The target was an Hpt domain protein from Bacteriovoracales, possibly one domain of a longer chain. Its binding site was a largely helical surface, with hydrophobic side chains lying beside acidic ones.

Target sequence: MLFNDKNLVAMFHGDEDIFLEIKADFIRTYQEMVDRIKDAAKHNDADELQISAHTLKGVLSTFCAEPIKELAFELETMGKEKVTSGALEKTLALEVQMKQLIKELENFDSSSMK

Starting nanobody (VHH): QVQLQESGGGLVQAGGSLRLSCAASGRTSDIFVNGWFRQAPGKEREFVAAVIVALGYTYYADSVKGRFTISRDNAKNTVFLQMNSLKPEDTAVYYCAGQEEFSGLRGAEGYDYWGKGTQVTVSS

Numbering runs sequentially along each chain, not by an antibody scheme. All structures and binding outcomes were computed predictions rather than measurements.

Initially, the binder's CDR1 loop touched target T62, CDR2 covered target I18, E21, I22, G58 and V59, and CDR3 met target M11, F12, D15 and I18.

## Round 1: positions 57 and 102

Changing Y to F at position 57 and F to Y at position 102 yielded a binder predicted to grip more firmly than the starting one. In CDR2, F57 lost a hydrogen bond to target E21 but still lay against E21 and I22. In CDR3, Y102 kept target M11 and F12 and added a hydrogen bond to D15. Neither replacement could be credited alone, and both entered the working design.

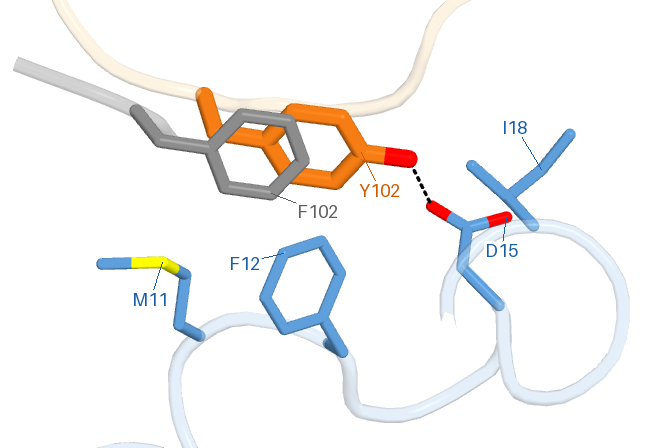
F to Y at position 102, with the old side chain gray, the new one orange, and target M11, F12, D15 and I18 blue. These views use one predicted model apiece and draw its polar contacts as dashes; the text goes by what most predictions agree on, which may be fewer bonds.

## Round 2: position 57

The model suggested that F to K at position 57 left affinity far lower than the working design's. Lysine reached the target's acidic E21 and D25 but lost I22, and the binder shifted. Complementary charge was apparently a poor substitute for hydrophobic contact, and F57 stayed.

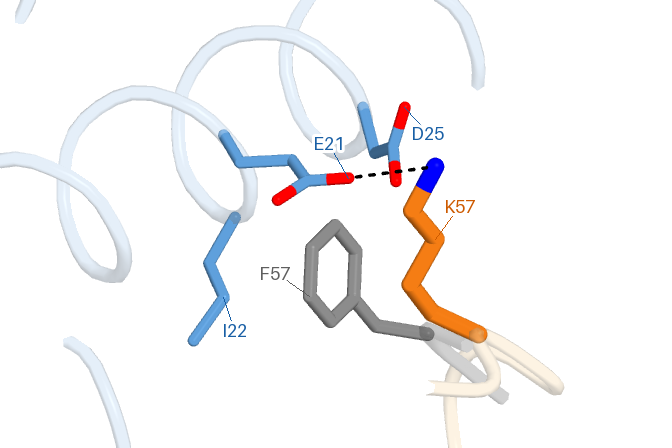
F to K at position 57, beside target E21, I22 and D25.

## Round 3: position 29

Following S to F at position 29, predicted binding was enhanced. In CDR1, serine had made no lasting contact, whereas phenylalanine rested on target I51 and H54 and formed a backbone hydrogen bond to H54. This new foothold probably explained the gain, although contacts of binder F32, A54 and L55 also rearranged. F29 was carried forward.

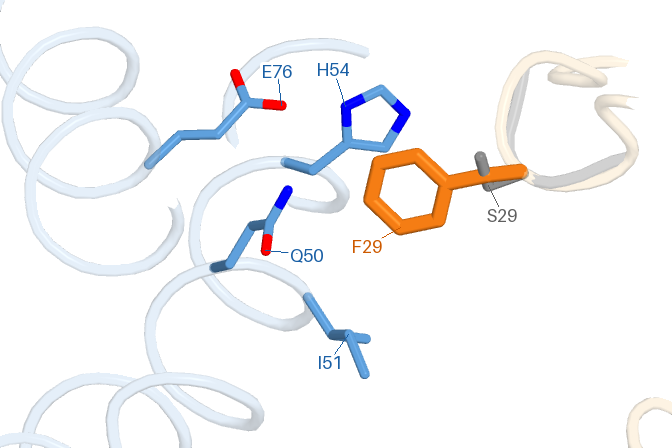
S to F at position 29, with the old binder laid onto the new pose, near target Q50, I51 and H54.

## Round 4: positions 54 and 102

Together, A to S at position 54 and Y to F at position 102 gave a much weaker predicted grip. In CDR2, serine settled against target T55, which alanine had only grazed. F102 kept tyrosine's target partners, by then M11, F12, I22 and T62, while binder R106 lost a salt bridge to target D17. The cost could not be apportioned, and both replacements were dropped.

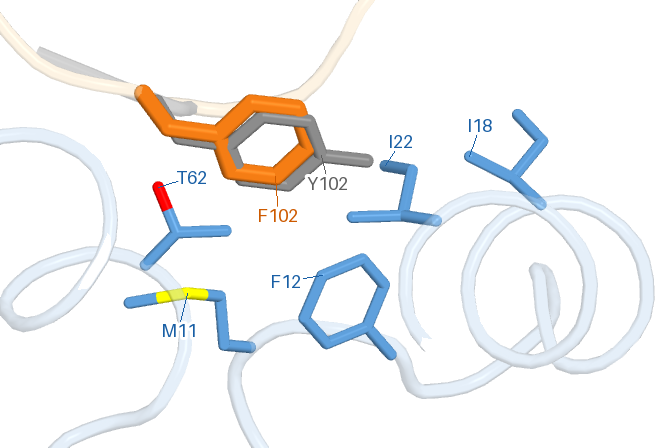
Y to F at position 102, among target M11, F12, I22 and T62.

## Round 5: position 102

Modelling indicated that Y to S at position 102 lowered affinity. Serine touched target M11 but gave up F12, I22 and T62, and the pose moved. It was probably too small to span this hydrophobic patch, and Y102 stayed.

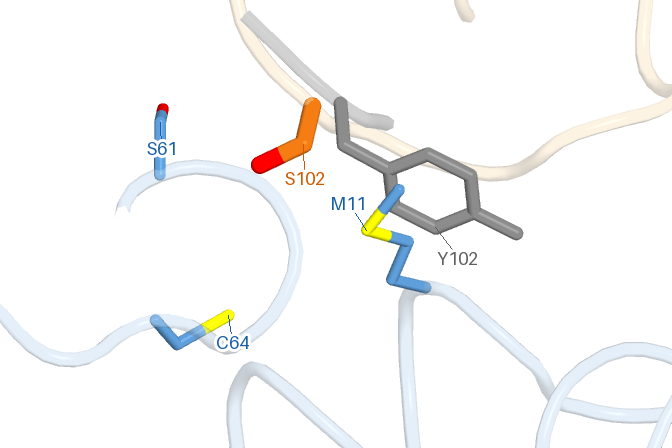
Y to S at position 102, with the old binder laid onto the new pose, near target M11, S61 and C64.

## Round 6: position 102

After Y to D at position 102, computed binding was greatly reduced. Aspartate likewise kept only target M11, and the binder shifted. Besides removing the ring, it brought negative charge to a hydrophobic patch with acidic neighbours, a plausible reason for the larger loss. It was discarded.

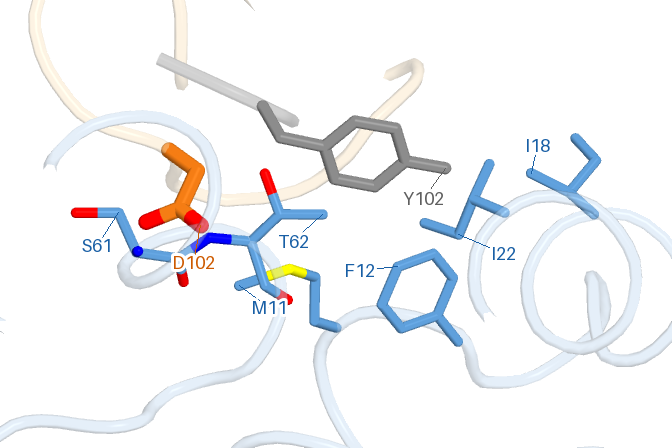
Y to D at position 102, with target M11, F12, I22 and T62.

## Round 7: position 57

Changing F to L at position 57 produced a binder expected to hold less firmly. Leucine met the same target residues, E21, I22 and D25, but binder L55 lost target M33 and binder Y102 lost target I22. The broader ring may have supported the surrounding interface better, and it was retained.

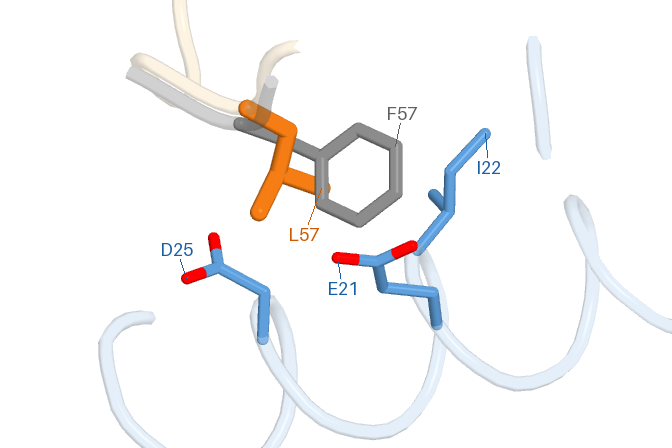
F to L at position 57, beside target E21, I22 and D25.

## Round 8: position 108

In the model, A to S at position 108 left affinity about where it was. Neither side chain at this CDR3 position engaged the target consistently, so the hydroxyl presumably had little to offer. A108 stayed.

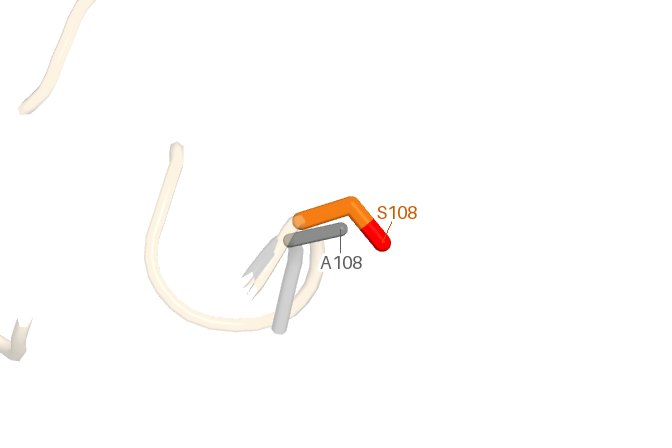
A to S at position 108, with no target residue close enough to draw.

## Round 9: position 53

Following V to P at position 53, predicted binding improved. Neither residue made stable target contact, and binder L55 and R106 actually lost interactions, so the contacts did not explain the gain. Proline restricts the backbone and may have steadied CDR2. It joined the working design.

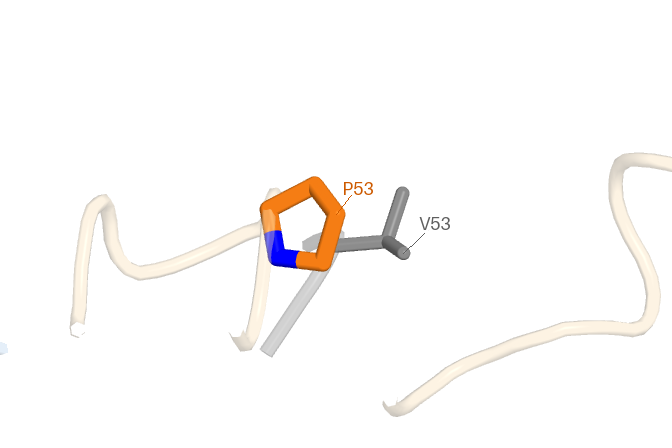
V to P at position 53, with no target residue near enough to show.

## Round 10: position 105

Changing L to V at position 105 gave about as firm a predicted grip. In CDR3, leucine had leaned on target I18, which the shorter valine only brushed. Close contact there seemed to matter little, and L105 remained.

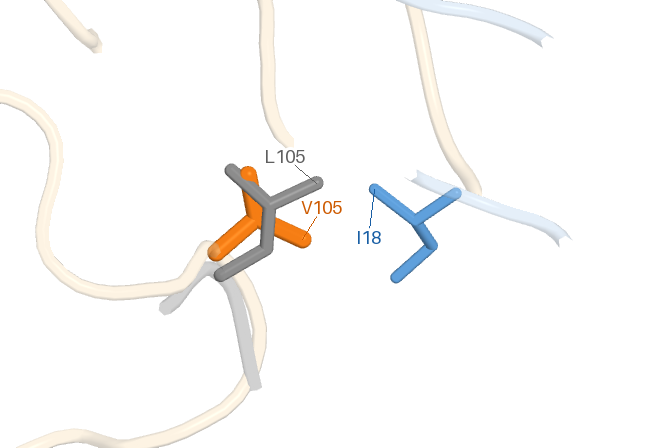
L to V at position 105, beside target I18.

## Round 11: position 29

The model suggested that F to Y at position 29 left affinity essentially unchanged. Tyrosine preserved the packing and backbone hydrogen bond with target H54 and added a hydrogen bond to target Q50. That bond may merely have replaced one to water. F29 stayed.

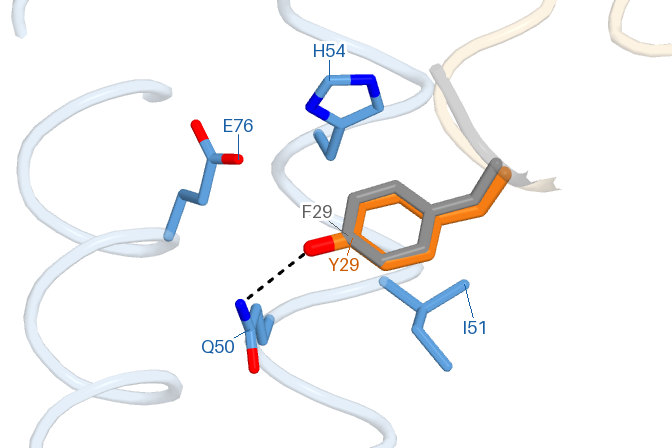
F to Y at position 29, near target Q50, I51 and H54.

## Round 12: position 102

After Y to K at position 102, modelled binding was reduced. Lysine kept only target M11, the pose shifted, and binder F29 lost its hold on target H54. A flexible, charged chain apparently could not stand in for the ring, and Y102 remained.

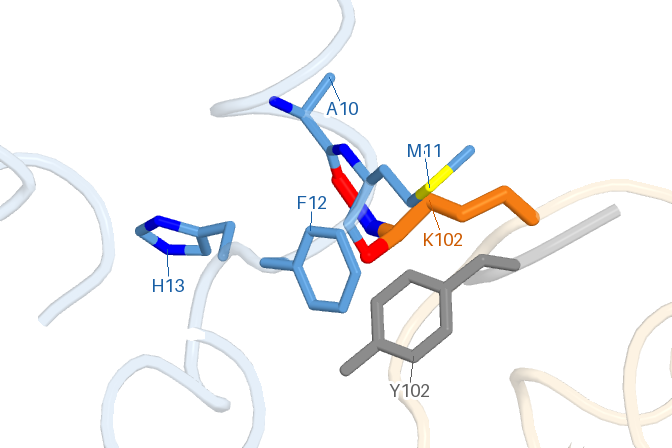
Y to K at position 102, with the old binder laid onto the new pose, near target M11, F12 and H13.

## Round 13: position 29

Changing F to H at position 29 yielded a binder predicted to hold about as firmly. Histidine kept the backbone hydrogen bond to target H54 without phenylalanine's packing, suggesting that a smaller, more polar ring was tolerable. The working design kept F29.

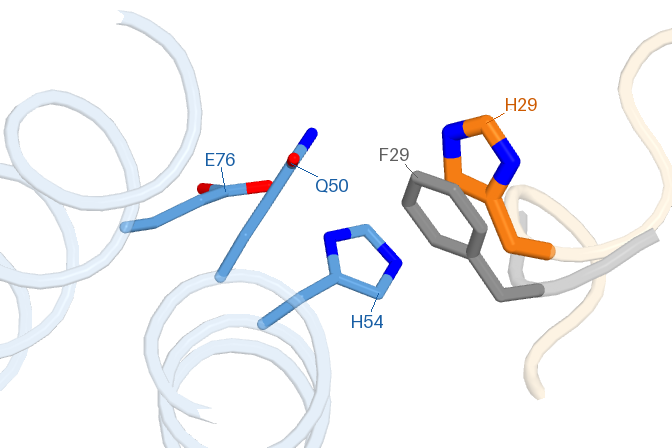
F to H at position 29, near target Q50, H54 and E76.

## Round 14: position 102

On its own, Y to F at position 102 left computed affinity lower. Both rings met target M11, F12, I22 and T62. The hydroxyl thus appeared to matter, but the contacts did not show why, as its earlier bond to target D15 was no longer evident. Y102 stayed.

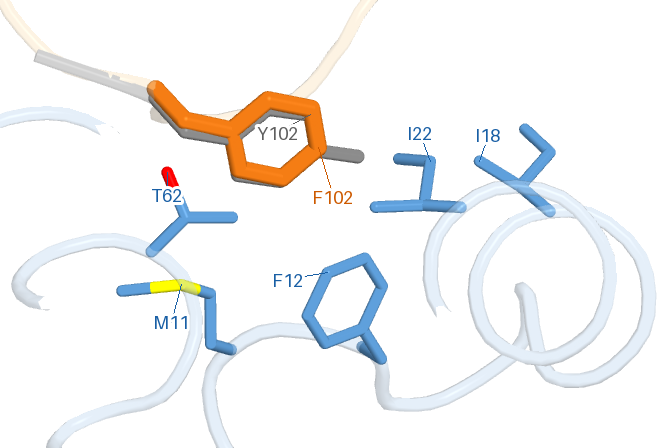
Y to F at position 102, among target M11, F12, I22 and T62.

## Round 15: position 32

Following F to L at position 32, predicted binding was strengthened. This CDR1 residue kept target G58 and released V59. Glycine leaves a helix backbone exposed, and leucine may have fitted against it more comfortably, though the contacts alone offered no explanation. L32 was adopted.

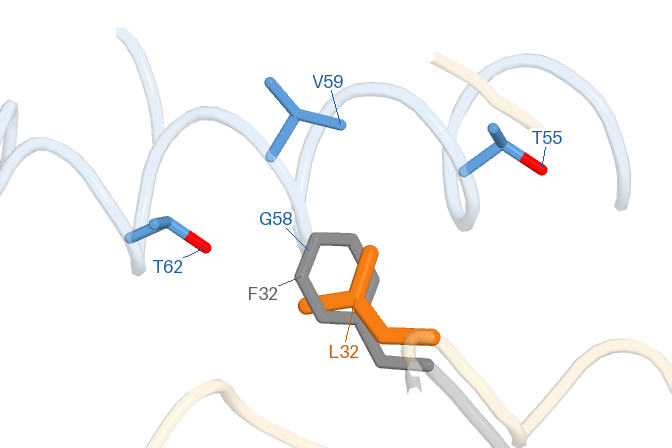
F to L at position 32, near target T55, G58, V59 and T62.

## Round 16: position 106

Changing R to H at position 106 gave much the same predicted grip. In CDR3, a salt bridge to target D15 gave way to glancing contact with D15 and I18. The bridge was apparently worth little, as is common for charge pairs exposed to water. R106 remained.

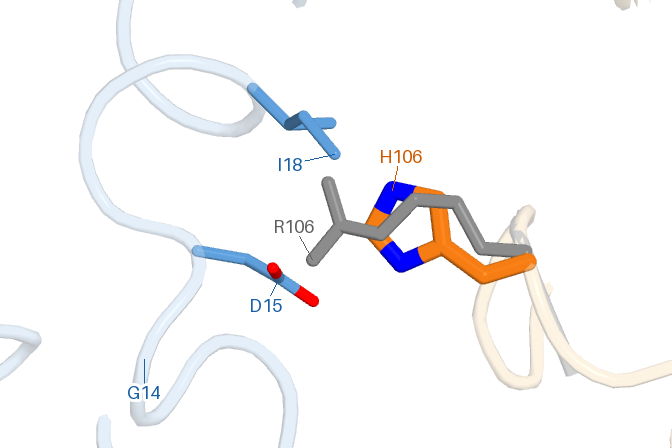
R to H at position 106, near target G14, D15 and I18.

## Round 17: positions 29 and 57

The model indicated that F to W at position 29 with F to L at position 57 left affinity far lower. Tryptophan kept target H54 but lost I51. L57 added target D25 to E21 and I22, while binder L55 lost target D25 and F26. L57 had already been costly alone, and tryptophan's bulk may have compounded the loss, but its share was not isolated. Neither was kept.

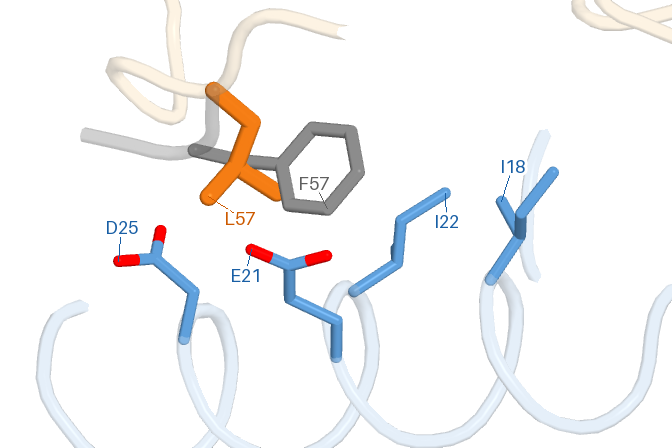
F to L at position 57, beside target I18, E21, I22 and D25.

## Round 18: position 29

After F to Y at position 29, now alongside binder L32, predicted binding was practically unaltered. Tyrosine still lay on target I51 and H54, trading the backbone hydrogen bond to H54 for a hydrogen bond to Q50. The exchange seemed even, and F29 stayed.

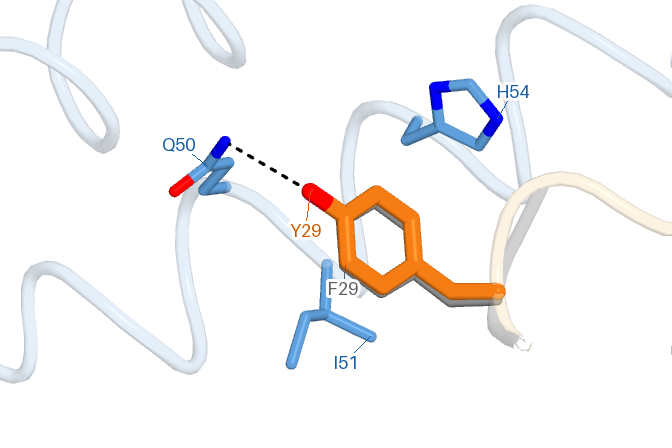
F to Y at position 29, near target Q50, I51 and H54.

## Round 19: position 29

Changing F to N at position 29 loosened the predicted grip. Asparagine retained the backbone hydrogen bond to target H54 but no longer packed against I51 or H54. Histidine had managed with that bond alone in an earlier working design, so a ring may have offered something the contacts missed. F29 remained.

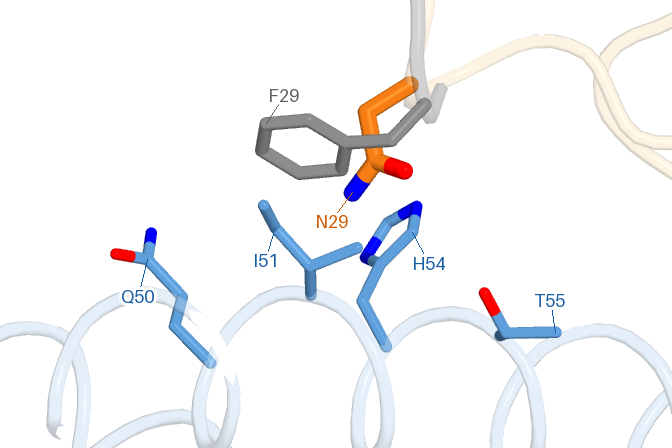
F to N at position 29, near target Q50, I51, H54 and T55.

## The resulting design

The best design emerged from round 15 and was predicted to bind far more strongly than the start, through a confidently modelled interface. It carried S to F at position 29, F to L at 32, V to P at 53, Y to F at 57 and F to Y at 102.

Final sequence: QVQLQESGGGLVQAGGSLRLSCAASGRTFDILVNGWFRQAPGKEREFVAAVIPALGFTYYADSVKGRFTISRDNAKNTVFLQMNSLKPEDTAVYYCAGQEEYSGLRGAEGYDYWGKGTQVTVSS

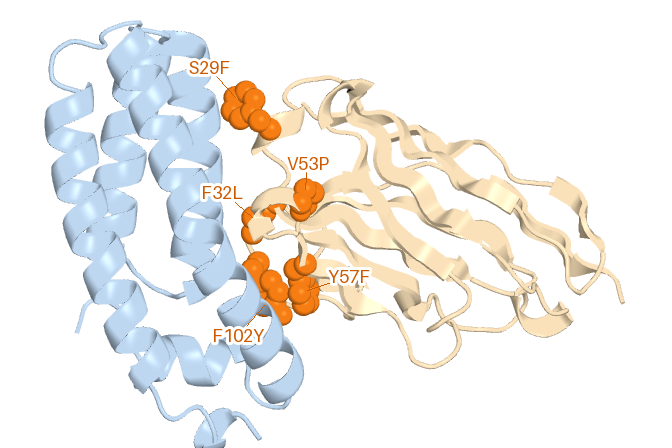
The whole final complex, with the target pale blue, the binder pale orange and side chains that differ from the start as orange spheres.

The predictions favored three aromatic anchors on the binder: tyrosine at 102 against target M11, F12, I22 and T62, phenylalanine at 57 over target E21 and I22, and a single ring at 29 (F, Y or H) beside target H54. They also preferred leucine at 32, facing target G58, and proline at 53, without direct contact. Binder I52, L55 and Y59 supplied further packing but were never varied, while positions 105, 106 and 108 tolerated the replacements tried. The predictions argued against removing an anchor's ring or the hydroxyl of Y102, and against putting charge at 57 or 102, even where the target's acidic residues seemed to invite a lysine.